The target was a HIT domain-containing protein from Chloroflexota.

Target sequence: MGRLGLRLARSRGGRFFMATAVRHLHRLLPVQRLYESDHVLAFAHPQPSYPIHILLVPKQAYASLLDIPPTAAFWPDLLHASQQLVAQLQLGAGYRLIVNGGRFQDVPVVHFHLVGEPEP

Starting binder: MIKTFDSAEAALEYLERLDEPVFLLVSGPGGGPEEFPFPVDLASPEQREAVAELLLALDKEMGITVEINEDVSTEEAAEAVKEFFARLFQ

The two are predicted to dock like this:
Amino acid sequence: MGRLGLRLARSRGGRFFMATAVRHLHRLLPVQRLYESDHVLAFAHPQPSYPIHILLVPKQAYASLLDIPPTAAFWPDLLHASQQLVAQLQLGAGYRLIVNGGRFQDVPVVHFHLVGEPEP
Amino acid sequence: MIKTFDSAEAALEYLERLDEPVFLLVSGPGGGPEEFPFPVDLASPEQREAVAELLLALDKEMGITVEINEDVSTEEAAEAVKEFFARLFQ
């Protein structure tokens, strides 16, 4: 377990590695893709902290929220994915879209969390 | 059996001989600093294609070392991947 623990570099090479690995993730793991577009991939968090816990990751490597250009095609894809997942999973009564930055971000690849509870 | 290769081409040539689940640990040149686990079922044509695309892309951009472990159980591989992605994404 710990021997298979992984070191994550914050270099440009490490970010490229991560983004490339993420794009192939759904074909190498028994996870179901919940949404995919040209610029975003969404899948269930493997160790959820919320009843609904979805990861939305860019297909292009960005180190953090602050590194995504305001004009990036990722933004409309993220918005559309979030809206569709909120509707499909019936989270309209309460949801959060979270991005961690700075010391709250543990790895050098930005990712978003869509979380909530389905209505009873 | 654990075998180590210092290129995508060499690793893929060896993988052509296998048709079983294997565990790959992919790192940068000389075995670091990046290390990523990829469980691969080589009986699956889709996963065989996916791993080839991944290794070739990484090697072209940065150079890689690939460790192929044929002795990791399915349960060990699944737990390692789950732990990896939980740490990767919190």

All structures and binding effects here are model predictions, and experiments might show something different.

The first trial, P39V + V51A, gave a predicted gain. The binder's P39 had rested against the target's L29, whereas valine only grazed its L28, as position 51 did before and after. The contacts offered no clear explanation, but this design became the baseline, the best so far and the one to build on.

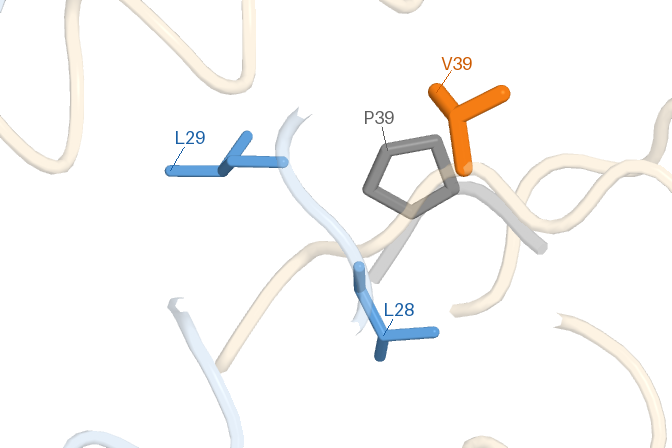
P39V near the target's L28 and L29, with the old side chain gray, the new one orange and target residues blue. Each close-up shows one of several predicted models, with close polar atoms joined by dashes; only those that persist from model to model count as bonds in the text.

L54I + F89Y left predicted binding about level and was not kept. Isoleucine held on to the target's H24 and traded A21 for L28. Tyrosine sat much where phenylalanine had, against the target's F43, L55, V57 and H111, suggesting that either ring suited this largely nonpolar pocket.

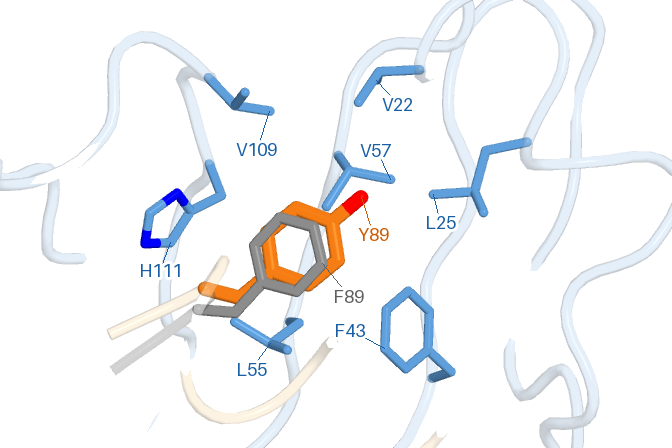
F89Y among the target's L25, F43, L55, V57 and H111.

V39L + E49Q + A50V + E61V also made no appreciable predicted difference, so the baseline stayed. The valines met the same target residues as their predecessors, R27 and L28 from position 50 and F16 from position 61. Positions 39 and 49 were marginal before and after.

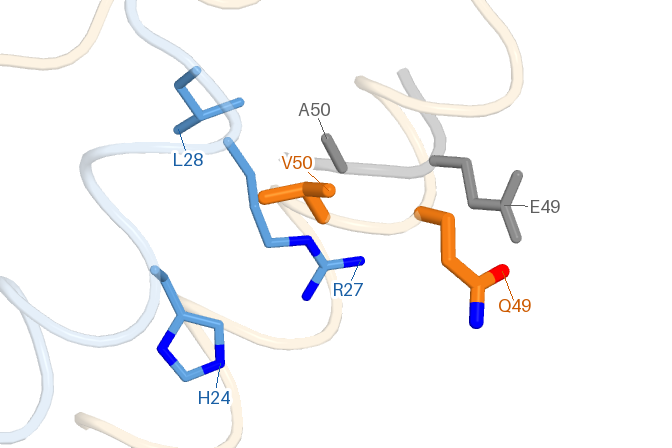
A50V and E49Q beside the target's H24, R27 and L28.

With L58V + E61K + F85W + A86G, the design was expected to be a stronger binder and became the baseline. The binder's F85 had touched the target's L25, and the larger tryptophan reached M18 and L29 as well. Valine kept leucine's partners, while lysine and glycine loosened contact with the target's F16 and Q47, respectively. Fuller coverage of a hydrophobic patch was a plausible cause, though no replacement was tested separately.

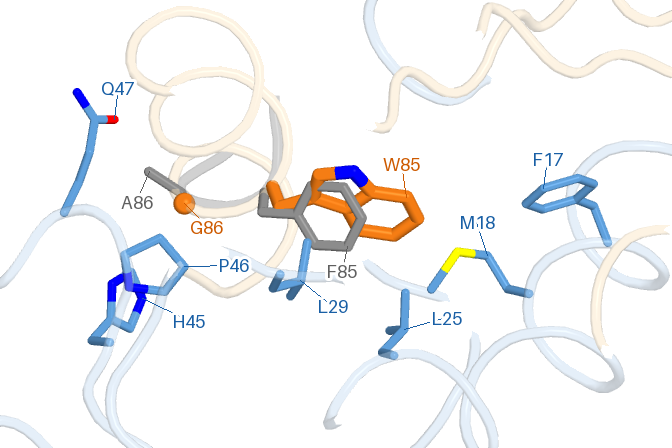
F85W and A86G with the target's M18, L25, L29, H45, P46 and Q47.

E49Q on its own was neutral in the prediction and was set aside. In this baseline, the glutamate formed a salt bridge with the target's R27, which uncharged glutamine only brushed. That particular bridge seemed dispensable.

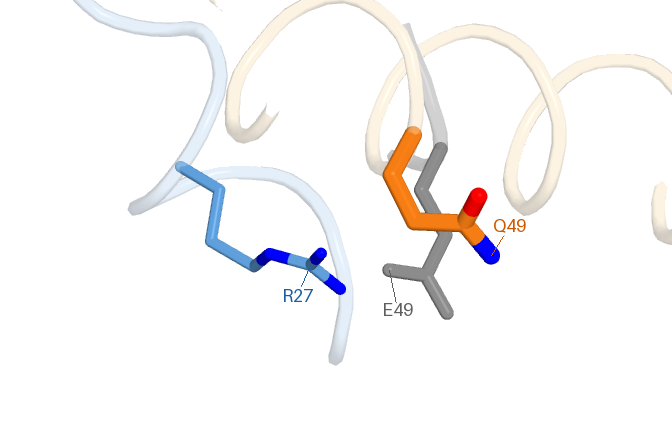
E49Q next to the target's R27.

F89H brought a predicted loss and was dropped. Histidine kept the backbone hydrogen bond to the target's H45 and stayed against L55 and H111, but gave up L25 while picking up V107. A smaller, more polar ring probably suited the pocket less well.

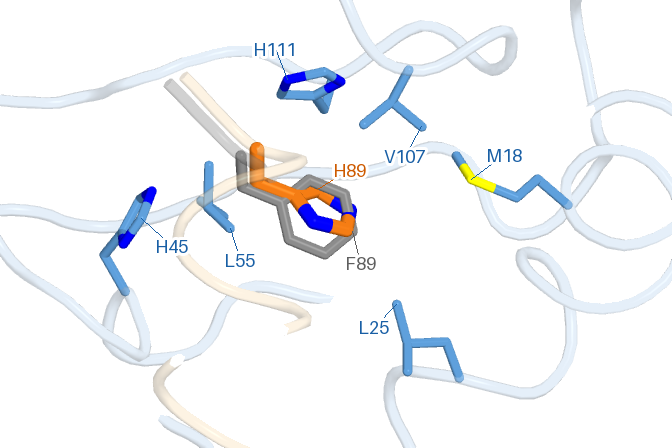
F89H among the target's L25, H45, L55, V107 and H111.

E34L + F84D was expected to make a weaker binder, and the baseline held. Leucine touched more of the target, including A9, G14 and F17, but could not make glutamate's hydrogen bond to S11. Aspartate bonded to the backbone of the target's G5, yet put a charge beside its greasy L4. Either cost might have outweighed the added contacts.

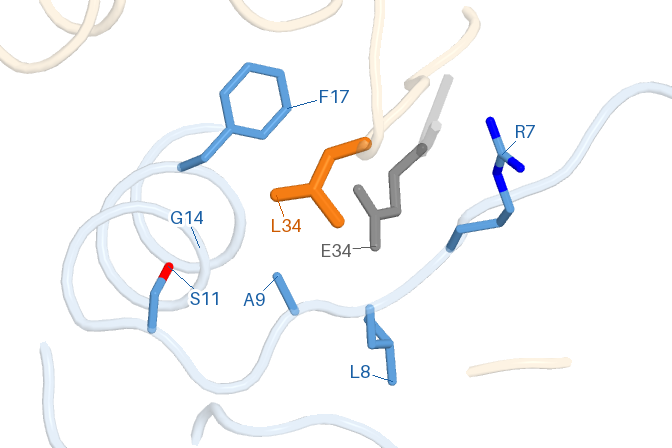
E34L near the target's L8, A9, S11, G14 and F17.

For V40K + F89V, the predicted loss was large, and the pair was discarded. The binder could no longer be placed reliably, so there were no new contacts to read. Its V40 had scarcely reached the target's L28, while F89 had been well embedded. Losing the ring was a likely cause, though the lysine could have contributed.

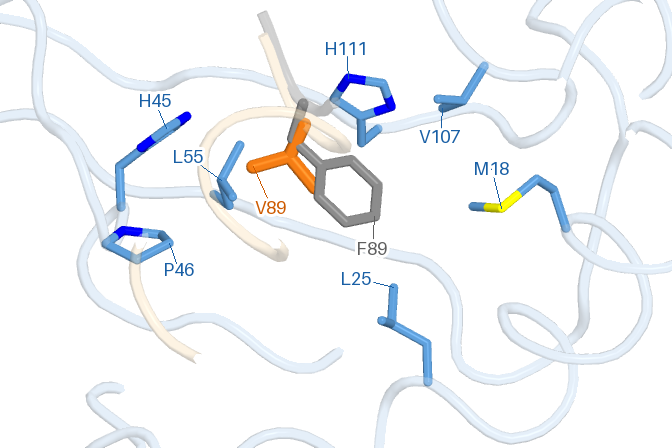
F89V with the target's L25, H45, L55 and H111.

S44D produced a predicted gain and was carried forward. Neither serine nor aspartate in this binder loop made lasting contact with the target, so the contacts did not account for the result.

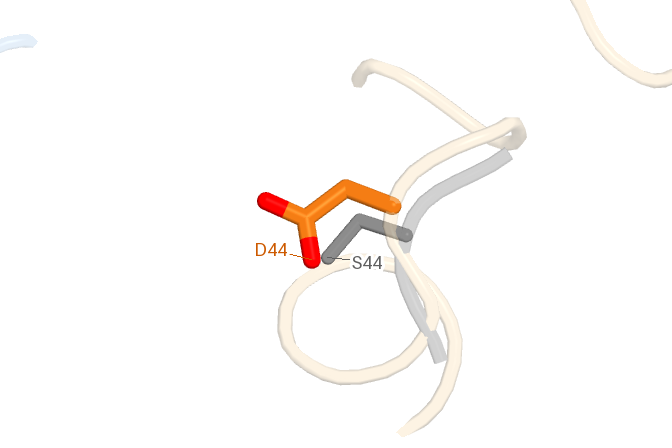
S44D, with no target residue close enough to be drawn.

F23Y + E53W came out as a predicted loss and went no further. Tyrosine lost phenylalanine's contact with the target's M1. Tryptophan lay against the target's T20 and H24 in place of a salt bridge to R27, and the binder's E49 lost its bridge to R27 too. Giving up both may have cost more than giving up one.

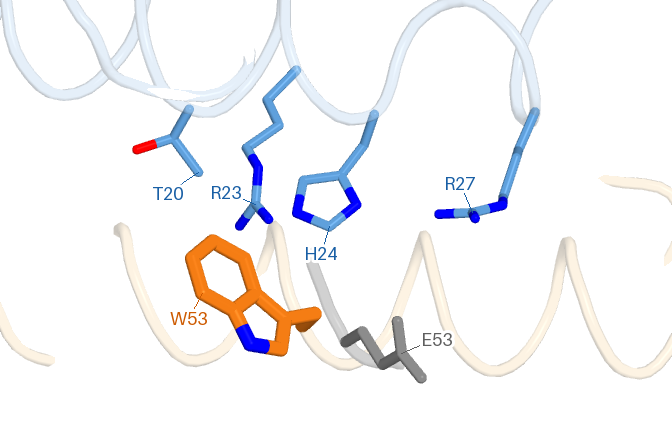
E53W beside the target's T20, H24 and R27.

A weaker binder was also expected from A51L + R87Y + F89L + Q90H, which was not adopted. Position 51 stayed peripheral, and position 87 moved from the target's L6 to L8. Leucine at 89 no longer reached the target's M18 or L25, and H90 lacked Q90's backbone hydrogen bonds to the target's N100 and H111. The binder's tail looked less firmly seated.

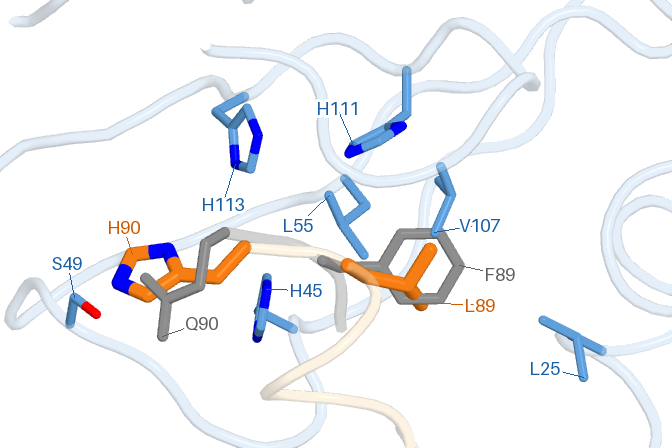
F89L and Q90H near the target's L25, H45, L55, H111 and H113.

S27T + G86A led to a predicted loss, leaving the baseline in place. Binder position 27 had no stable target partner either way. Alanine pressed more closely than glycine on the target's P46 and Q47, while the binder's E46 lost its salt bridge to the target's R33. The contacts did not single out a cause.

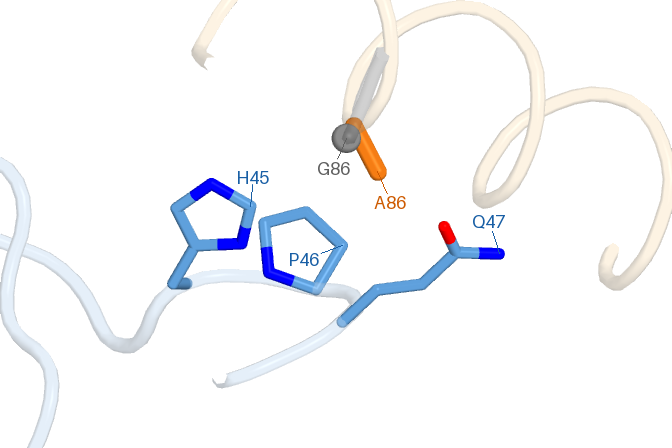
G86A beside the target's H45, P46 and Q47.

E34D left the predicted strength essentially unchanged and was not retained. The shorter acid kept the hydrogen bond to the target's S11 and added bonds to the backbone of A9 and G14, while losing touch with L8. Either carboxylate apparently served here.

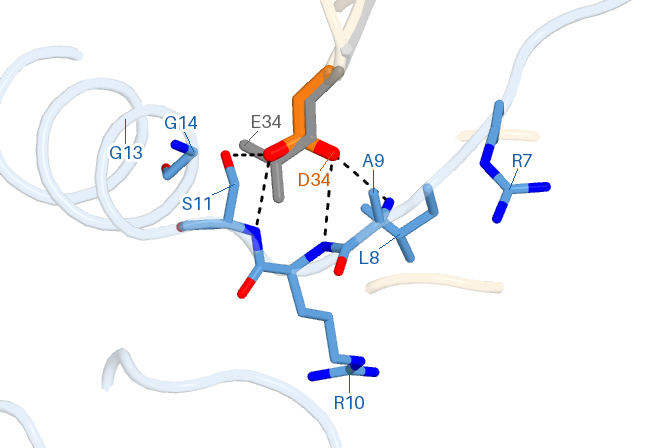
E34D with the target's L8, A9, S11 and G14.

E34M + E49Y + G86N + R87Q was expected to be a much weaker binder and was abandoned. Its position on the target was too uncertain to interpret. The old side chains had supplied a hydrogen bond to the target's S11, a salt bridge to R27 and contact with L6, but the blame could not be apportioned.

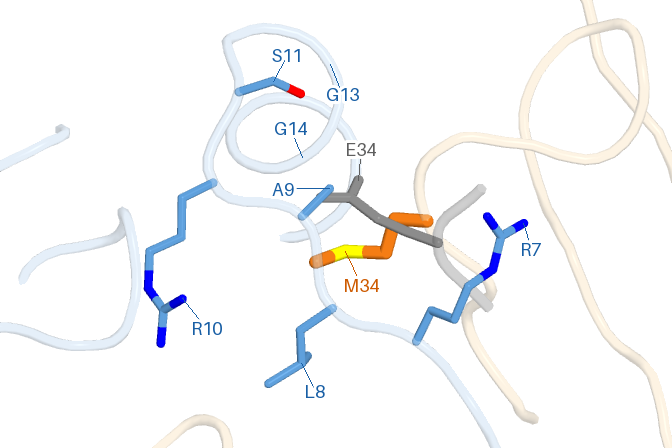
E34M near the target's L8, A9, S11 and G14.

F36T + L54Y + K82T + L88I registered a predicted loss and was passed over. The binder shifted on the target. Small, polar threonine replaced a ring against the target's F17 and M18, tyrosine gave up its L28, and T82 let go of its P30. Isoleucine kept leucine's partners and added the target's L8. A poorer hydrophobic fit was one possible reading.

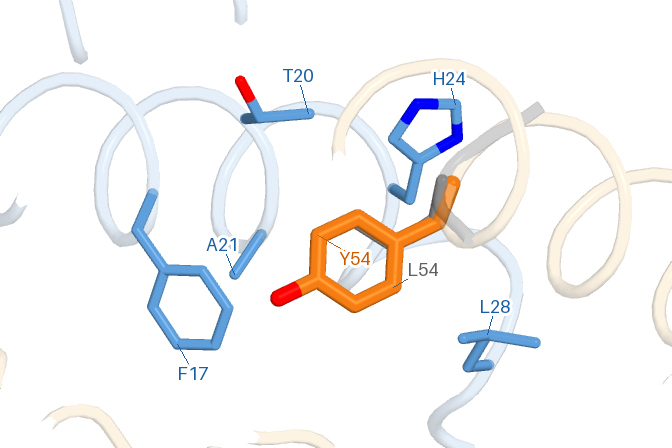
L54Y beside the target's T20, A21, H24 and L28.

E46Q + A57S + R87D + L88D carried a large predicted loss and was rejected, with no dependable binding arrangement emerging. The binder's L88 had nestled against the target's M18 and V107, an unfriendly setting for a charge. The set also removed the acid paired with the target's R33 and reversed the charge at binder position 87, so several causes were possible.

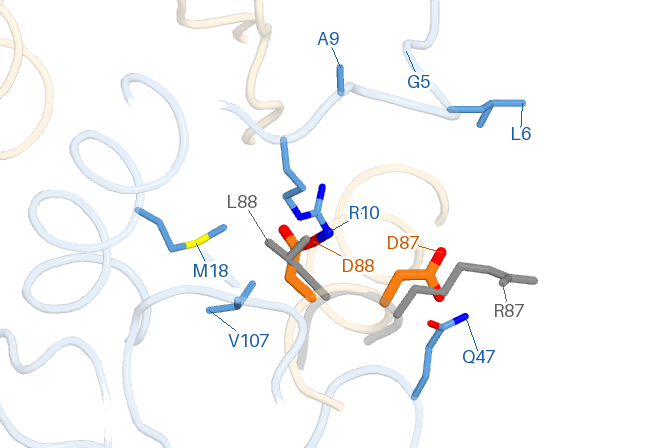
L88D and R87D with the target's L6, R10, M18 and V107.

After E35N + A78K, the design was expected to be a stronger binder and took over as the baseline. Glutamate had made no persistent contact, whereas asparagine lay along the target's L6 and R7 and hydrogen-bonded to the backbone of G5 and R7. Lysine settled against the target's P30, which alanine had hardly reached. An amide can both donate and accept hydrogen bonds, which may have suited this exposed backbone, though both replacements could have helped.

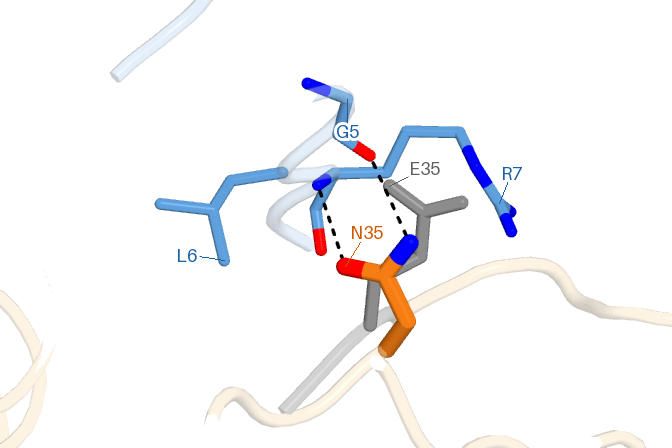
E35N alongside the target's G5, L6 and R7.

E67Y + F89A resulted in a large predicted loss and was not kept. Binder position 67 remained on the fringe. Alanine preserved the backbone hydrogen bond to the target's H45 but lost the contacts with L25, L55, V107 and H111. As with the other smaller residues tried there, an underfilled pocket seemed the likely problem.

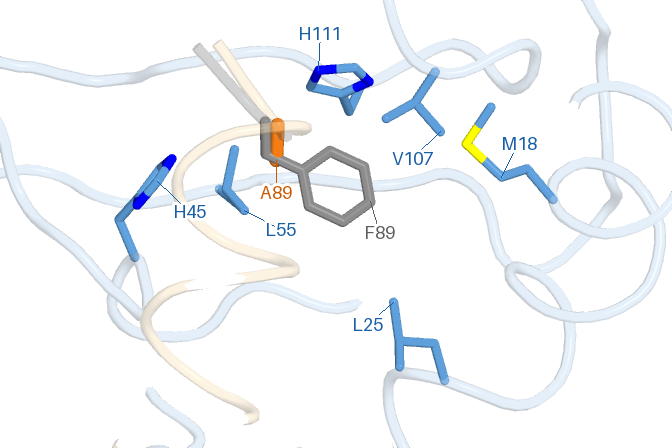
F89A among the target's L25, H45, L55, V107 and H111.

The best design overall therefore combined E35N + P39V + S44D + V51A + L58V + E61K + A78K + F85W + A86G. It was expected to be a much stronger binder than the start, and its interface was predicted with confidence.

Final binder: MIKTFDSAEAALEYLERLDEPVFLLVSGPGGGPENFPFVVDLADPEQREAAAELLLAVDKKMGITVEINEDVSTEEAKEAVKEFWGRLFQ

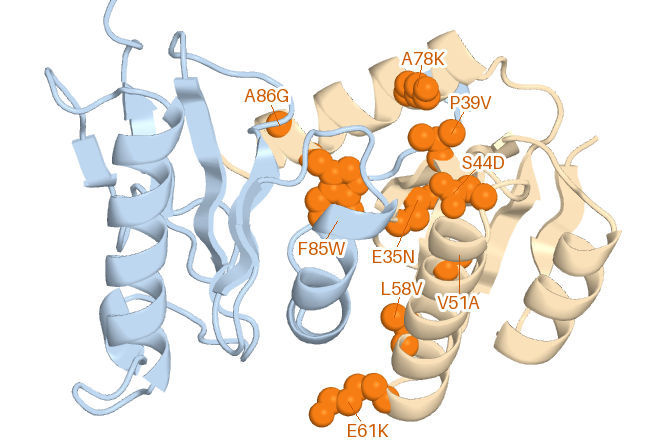
The whole final complex, with the target pale blue, the binder pale orange and side chains that differ from the start as orange spheres.

So what did this target want? The predictions favored a large aromatic residue at binder position 89, phenylalanine or apparently tyrosine, against the target's L25, L55 and H111. They favored hydrophobic support around it, with the binder's W85 and L88 covering the target's M18, and its F36, F38 and L54 covering the stretch from the target's F17 to L28, although these were never tested singly.

At the edges, the favored design had an acid at binder position 34 for the target's S11, asparagine at 35 for the target's backbone at G5 and R7, and lysine at 78 against its P30. The binder's E46, E49 and E53 faced the target's R27 and R33, with E49 dispensable on its own. Aspartate at binder position 44 helped for no evident reason.

The predictions argued most clearly against a smaller or much more polar side chain at binder position 89. More tentatively, they discouraged charges at 84 and 88, nonpolar residues at 34, and removing several salt bridges to the target's R27 at once.